A protein surface that mixes carboxylates with exposed hydrophobic side chains poses a double problem: a binder must cover the nonpolar groups without leaving the neighbouring charges stripped of water and unpaired. The UPF0587 protein v1g245604 from Schistocerca presents such a site, mostly along its strands, and the binder here is an 85-residue helical miniprotein. All structures and effects described below are unverified predictions from a structural model.

Target sequence: MVRFSVYVKAETENVETLFFNPDEYVWNIMVKCANCKEVYDNWQTLCKSVTKPLRVGRGYVHYSSKCKFCKMENSIIIMEDSMKPYDGNRNDFQPIATFECRGIELMGIRPGGGWIVTTKRNNSTFTDINLDEDYVEYNEEGVLSILDFECQVRRS

Starting binder: GQEEERRERRRQLRRQLVRMIIKQFEKVAKKASPKQRKKALQKLKEYMKQARFVYKVPDAKDAIKYVKERFEKAQREFEELLQQQ

A model of the two together, with the target as the first chain:
Amino acid sequence: MVRFSVYVKAETENVETLFFNPDEYVWNIMVKCANCKEVYDNWQTLCKSVTKPLRVGRGYVHYSSKCKFCKMENSIIIMEDSMKPYDGNRNDFQPIATFECRGIELMGIRPGGGWIVTTKRNNSTFTDINLDEDYVEYNEEGVLSILDFECQVRRS
Amino acid sequence: GQEEERRERRRQLRRQLVRMIIKQFEKVAKKASPKQRKKALQKLKEYMKQARFVYKVPDAKDAIKYVKERFEKAQREFEELLQQQ
């Protein structure tokens, strides 16, 4: 069992916080089998609200698969207490989630859609933001921007 | 290595370009009518998307030239929007 934490950093303007709805956000992850080290061909998805029963034993996971090369089964649990908003007042990598992985390694993430920003100036909320690309808006608060969104995976 | 350093330099060039275009957009947006502002914002989004081409430019001097030309084009187009009714 290995834990991986996702850190993010972005260059922002007028952003107080950047987050998502933890129950609905779809994580897009790149993974590698921990046994045979083969990287999966496609992005994998998981969501806190979608659980799968363990094939052996009791409990639920948020992701499970079987390596197509070595046939070992694996699973991922999103650690619910670990999901935190990004603080737009800082300019550094900040942890936003931790995953507990069995038989599989988290290699990277893609932010995708579903992001929610709260602005500094008026505490306004903008929703359904896709951070695969730079984001910009303009209104009475001036420019709102989220640029160069970066994700890092760190083994913990 | 050298590929990672090259990619980082392109990232900095793109950041610089995007920051300059946003700043020029702001200057124009403050003077613009609501209709002009909407058009300018759409143009801004297009320029930001186009700025990613700097990663595909192999030569450093050409990448710098690309950034300069894209900014000058964006600046002219934003100013032209103010002259349209």

Initially, binder R11, R14, R15 and R19 on helix 1 pair with target E11, D134, D148 and E150. Binder V18, I22 and F25, with L41, L44 and M48 on helix 2, lie against a stretch that includes target V136, Y138, V143 and L147. Each step modifies the parent, the best design so far.

## Step 1: M48V

M48V seems to enhance predicted affinity and is carried forward. Like methionine, the valine on helix 2 rests against target D134 and V136, and binder R52 gains a salt bridge to D134. The shorter, less flexible side chain may let the helix settle more closely.

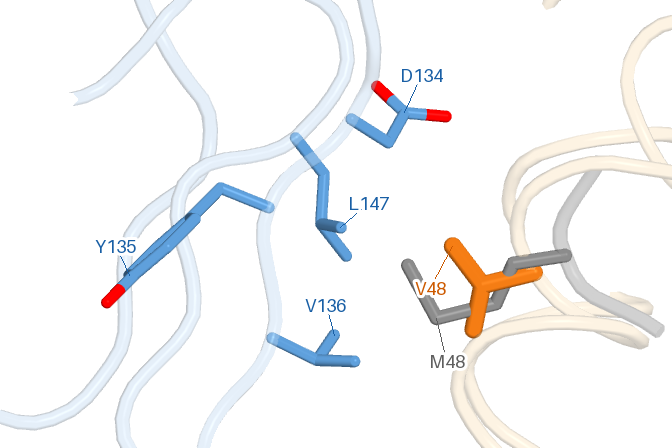
M48V beside target D134, Y135, V136 and L147, with the old side chain gray, the new one orange and target residues blue. Here and below, any dashes link polar atoms that lie close in one sampled model; the description keeps to bonds found in a majority of the models.

## Step 2: L44P

Following L44P, the modelled complex is far less stable. The leucine lies against target V136, whereas the variant cannot be placed reliably on the target. Proline lacks a backbone amide hydrogen and probably distorts helix 2.

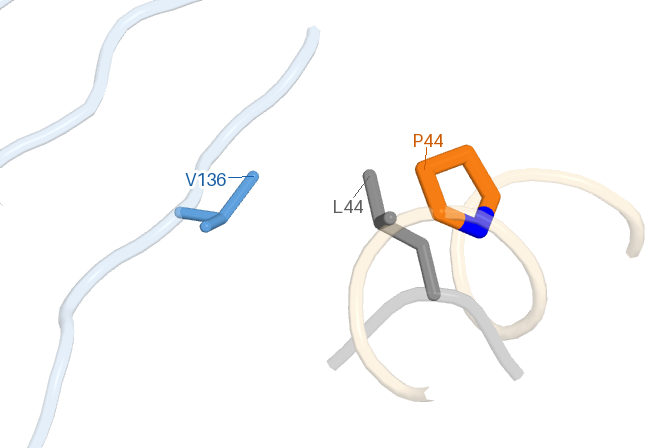
L44P and target V136.

## Step 3: R19N/L41V/K45R

With R19N/L41V/K45R, predicted target engagement falls below the parent's. The smaller V41 still reaches target Y138 but loses E137, while R45 reproduces the lysine's contacts with V136 and E137. Neither residue at binder position 19 has a persistent partner. Reduced packing may contribute, but no replacement is isolated.

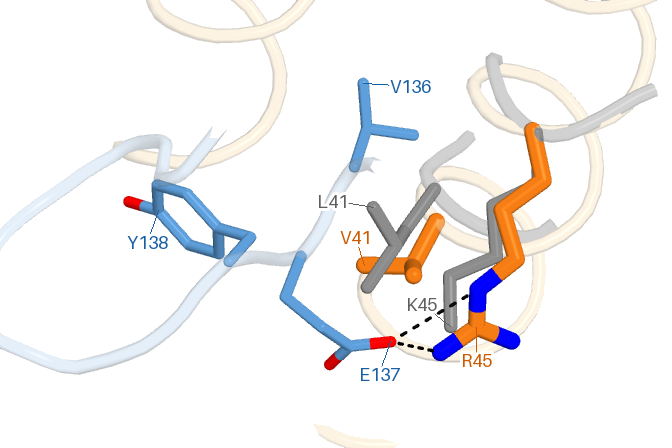
K45R and L41V with target V136, E137 and Y138.

## Step 4: R11N/R14T/K45Q

R11N/R14T/K45Q seems to diminish computed affinity sharply. Binder positions 11 and 14 lose their salt bridges to target D134, D148 and E150. Q45 hydrogen-bonds to E137 and the V136 backbone, but forms no ion pair. Removing three positive charges opposite an acidic surface plausibly explains the loss, though their shares are unknown.

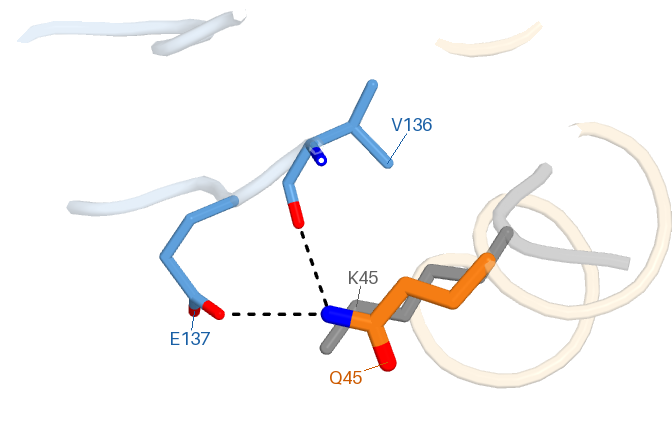
K45Q with target V136 and E137.

## Step 5: F25Y

Following F25Y, the complex is predicted to be much less stable. On helix 1, phenylalanine spans target Y138 and V143; tyrosine retains only Y138, and binder E26, A29 and L41 each lose a contact. The added hydroxyl apparently fits poorly here, and new salt bridges from binder R7 and R11 do not compensate.

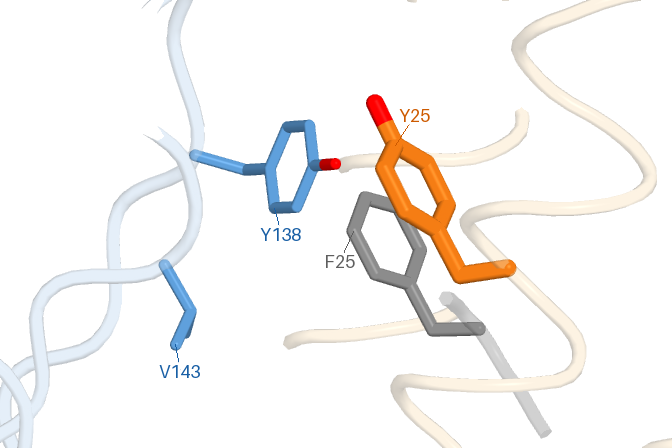
F25Y with target Y138 and V143.

## Step 6: R19M

R19M reduces modelled engagement relative to the parent. Neither side chain touches the target consistently in this comparison, so direct contacts do not explain the result. Longer-range attraction between the arginine and the acidic surface may matter.

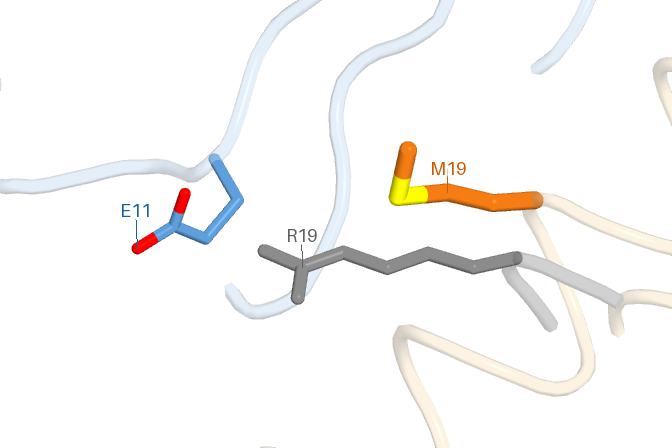
R19M and target E11.

## Step 7: R14K

R14K seems to raise predicted affinity, and the variant becomes the parent. Lysine keeps both salt bridges, to target D134 and D148. Binder R15 gains packing against D148, and K45 trades packing on V136 for a hydrogen bond to its backbone, although the R52 bridge disappears. The compact ammonium group may fit between the aspartates better than a broad guanidinium.

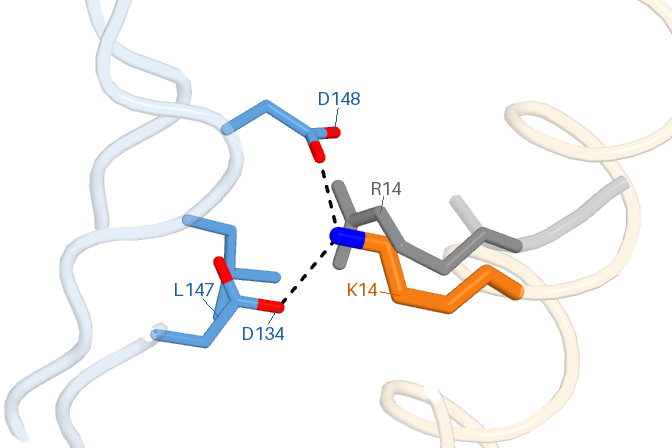
R14K with target D134, L147 and D148.

## Step 8: R11V

Following R11V, the computed complex is about equally stable, and the parent stays. Arginine lies along target D148 and pairs with E150, whereas valine only grazes D148. This ion pair therefore appears dispensable, perhaps because exposure to water weakens it.

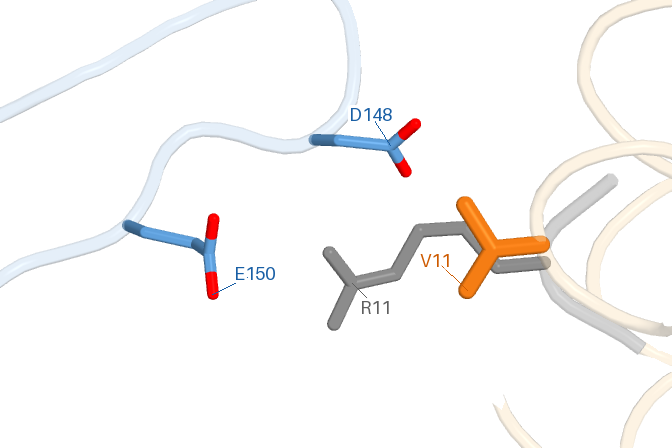
R11V with target D148 and E150.

## Step 9: K49R

Predicted engagement with K49R is comparable to the parent's, so the replacement is not kept. Arginine turns a marginal contact between helix 2 and target loop residue E133 into packing, without evident benefit.

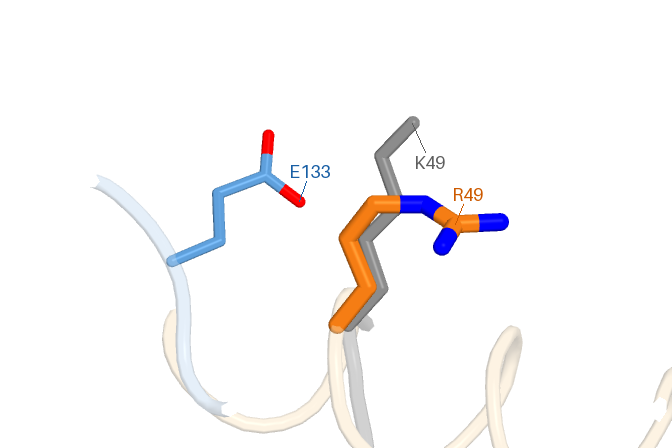
K49R and target E133.

## Step 10: R19F/V48R/K49I

R19F/V48R/K49I seems to weaken modelled binding severely, and no dependable binding arrangement emerges. In the parent, binder R19 pairs with target E11, V48 covers D134 and V136, and K49 brushes E133. A long, charged residue at the snug position 48 is a plausible cause, but the other replacements may contribute.

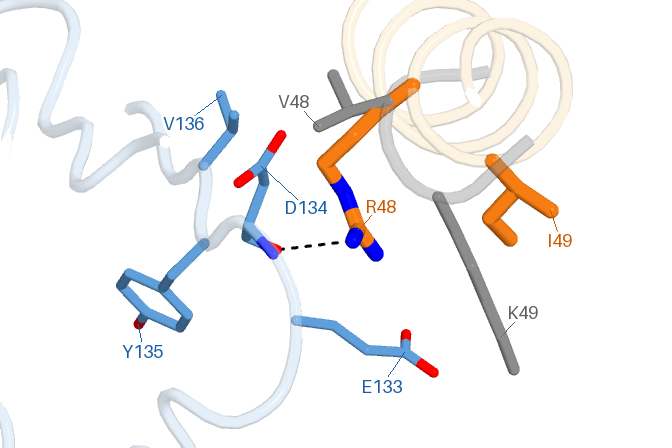
V48R and K49I with target E133, D134, Y135 and V136.

## Step 11: L44Y

Following L44Y, the predicted stability of the complex drops steeply. Tyrosine still meets target V136, and binder I22 and K45 now do too, but F25 loses target V143, L41 loses Y138 and R15 loses packing against D148. The larger ring probably displaces its neighbours.

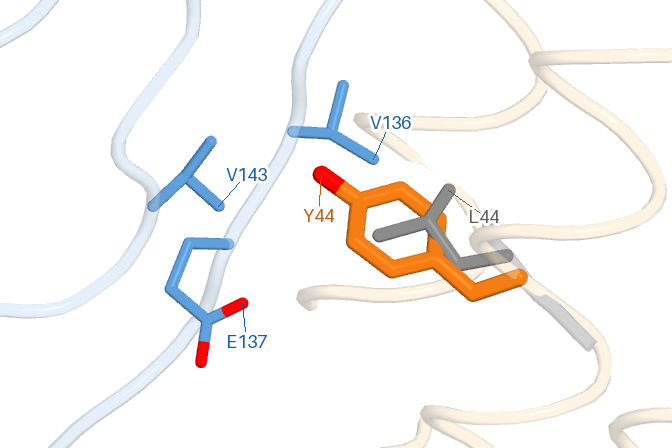
L44Y with target V136, E137 and V143.

## Step 12: R11K/V18I/Y55A

R11K/V18I/Y55A improves computed engagement, and all three replacements pass into the parent. K11 preserves the contacts with target D148 and E150, while A55 gives up a faint one with D148. I18 stays against target L147, which binder R15 now also reaches. Fuller coverage of that leucine could explain the gain, but the effects cannot be separated.

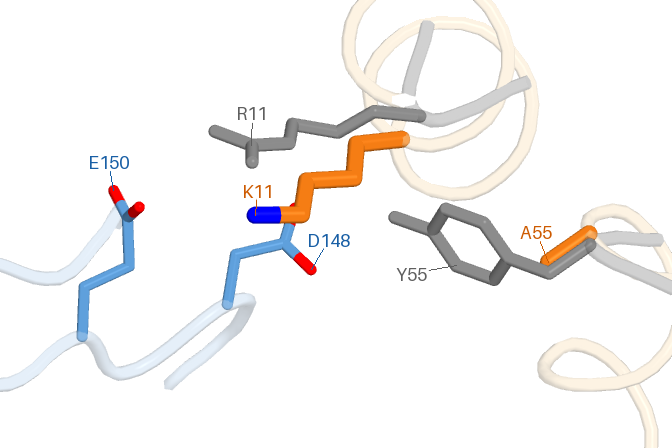
R11K and Y55A with target D148 and E150.

## Step 13: K11G/I22P/K49E

K11G/I22P/K49E seems to lower predicted affinity drastically, leaving the binder without a credible position on the target. Proline replaces the isoleucine that covers target V143 and, like glycine, tends to destabilise a helix. Binder E49 also brings negative charge near target E133. Any of these could contribute.

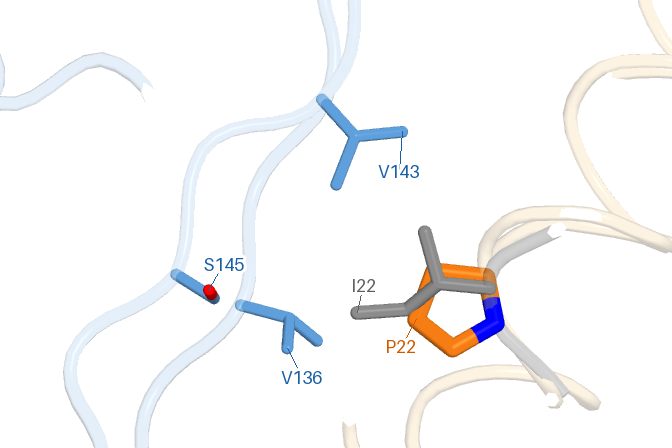
I22P, with the variant laid onto the earlier design's pose, beside target V136, V143 and S145.

## Step 14: K11D/L44A/K49R

Following K11D/L44A/K49R, the modelled complex is far less stable. D11 loses target D148 and E150 and may repel them, while A44 no longer reaches V136. R49 hardly meets E133. Since K49R alone is neutral in an earlier parent, the charge reversal and the packing gap are the likelier causes.

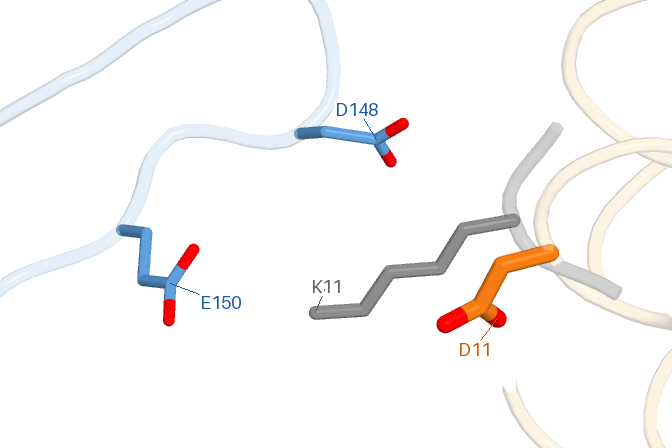
K11D with target D148 and E150.

## Step 15: K14R/R15I/R19K

With K14R/R15I/R19K, predicted engagement is reduced. Binder positions 14 and 19 keep their salt bridges, but I15 loses the bridge to target D148 and the contact with L147. Arginine probably suits position 15 by offering both a charged tip and a nonpolar stem. However, this step also reverses the favourable R14K, so R15I may not be solely responsible.

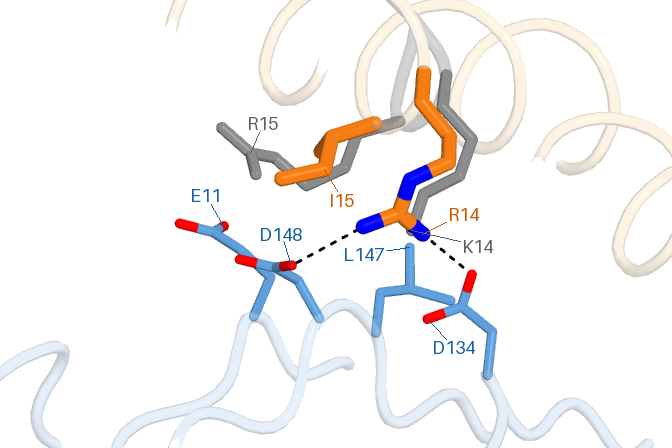
R15I and K14R with target E11, D134, L147 and D148.

## Step 16: K39R

K39R seems to leave computed affinity intact and is not adopted. Neither side chain at this helix 2 position holds a contact with the target, and the charge is unchanged.

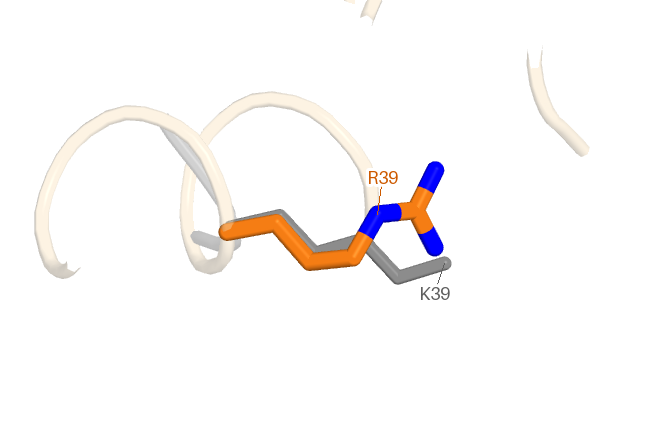
K39R, with no target residue close enough to be drawn.

## Step 17: L41F

Following L41F, the complex is predicted to be about as stable, and the parent is retained. Phenylalanine extends the contact from target Y138 to V136 and E137, but binder K45 loses its backbone hydrogen bond to V136 and its salt bridge to E137. These changes may cancel.

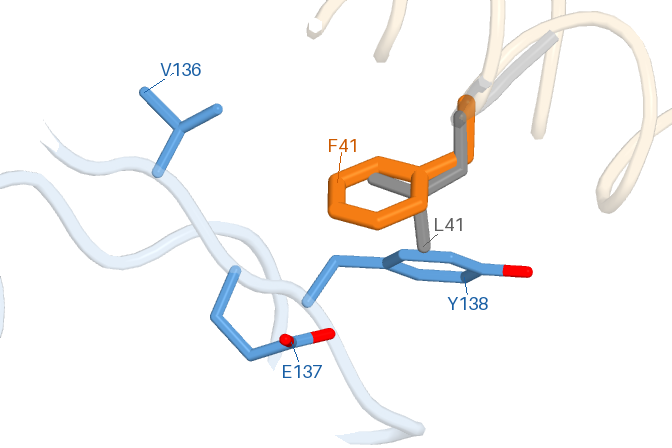
L41F with target V136, E137 and Y138.

## Requirements of the site

The best design is that of step 12, carrying R11K/R14K/V18I/M48V/Y55A. It is predicted to bind far better than the starting binder, with a confidently modelled interface.

Final binder: GQEEERRERRKQLKRQLIRMIIKQFEKVAKKASPKQRKKALQKLKEYVKQARFVAKVPDAKDAIKYVKERFEKAQREFEELLQQQ

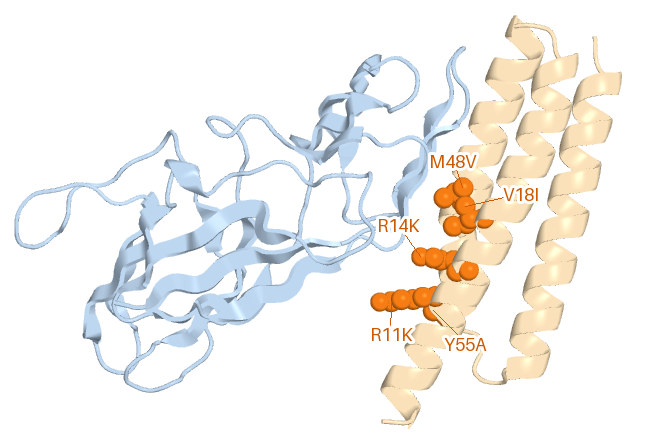
The whole final complex, with the target pale blue, the binder pale orange and side chains that differ from the start as orange spheres.

The predictions favour closely fitted nonpolar side chains over the target's strands: binder I18 on L147, I22 on V143, F25 across Y138 and V143, and L44 and V48 on V136. Binder position 41 accepts leucine or phenylalanine against target Y138.

Around this patch they favour positive charge: binder K14 between target D134 and D148, R15 at D148 and L147, R19 near E11, and K45 at E137. Binder position 11 tolerates valine, and positions 39 and 49 accept lysine or arginine.

The predictions argue against tyrosine at binder position 25 or 44, proline within the interface helices, and methionine in place of R19. On the weaker evidence of combined replacements, they also disfavour shrinking L44, charging position 48, removing several positive charges together, and placing acidic residues opposite the target's carboxylates.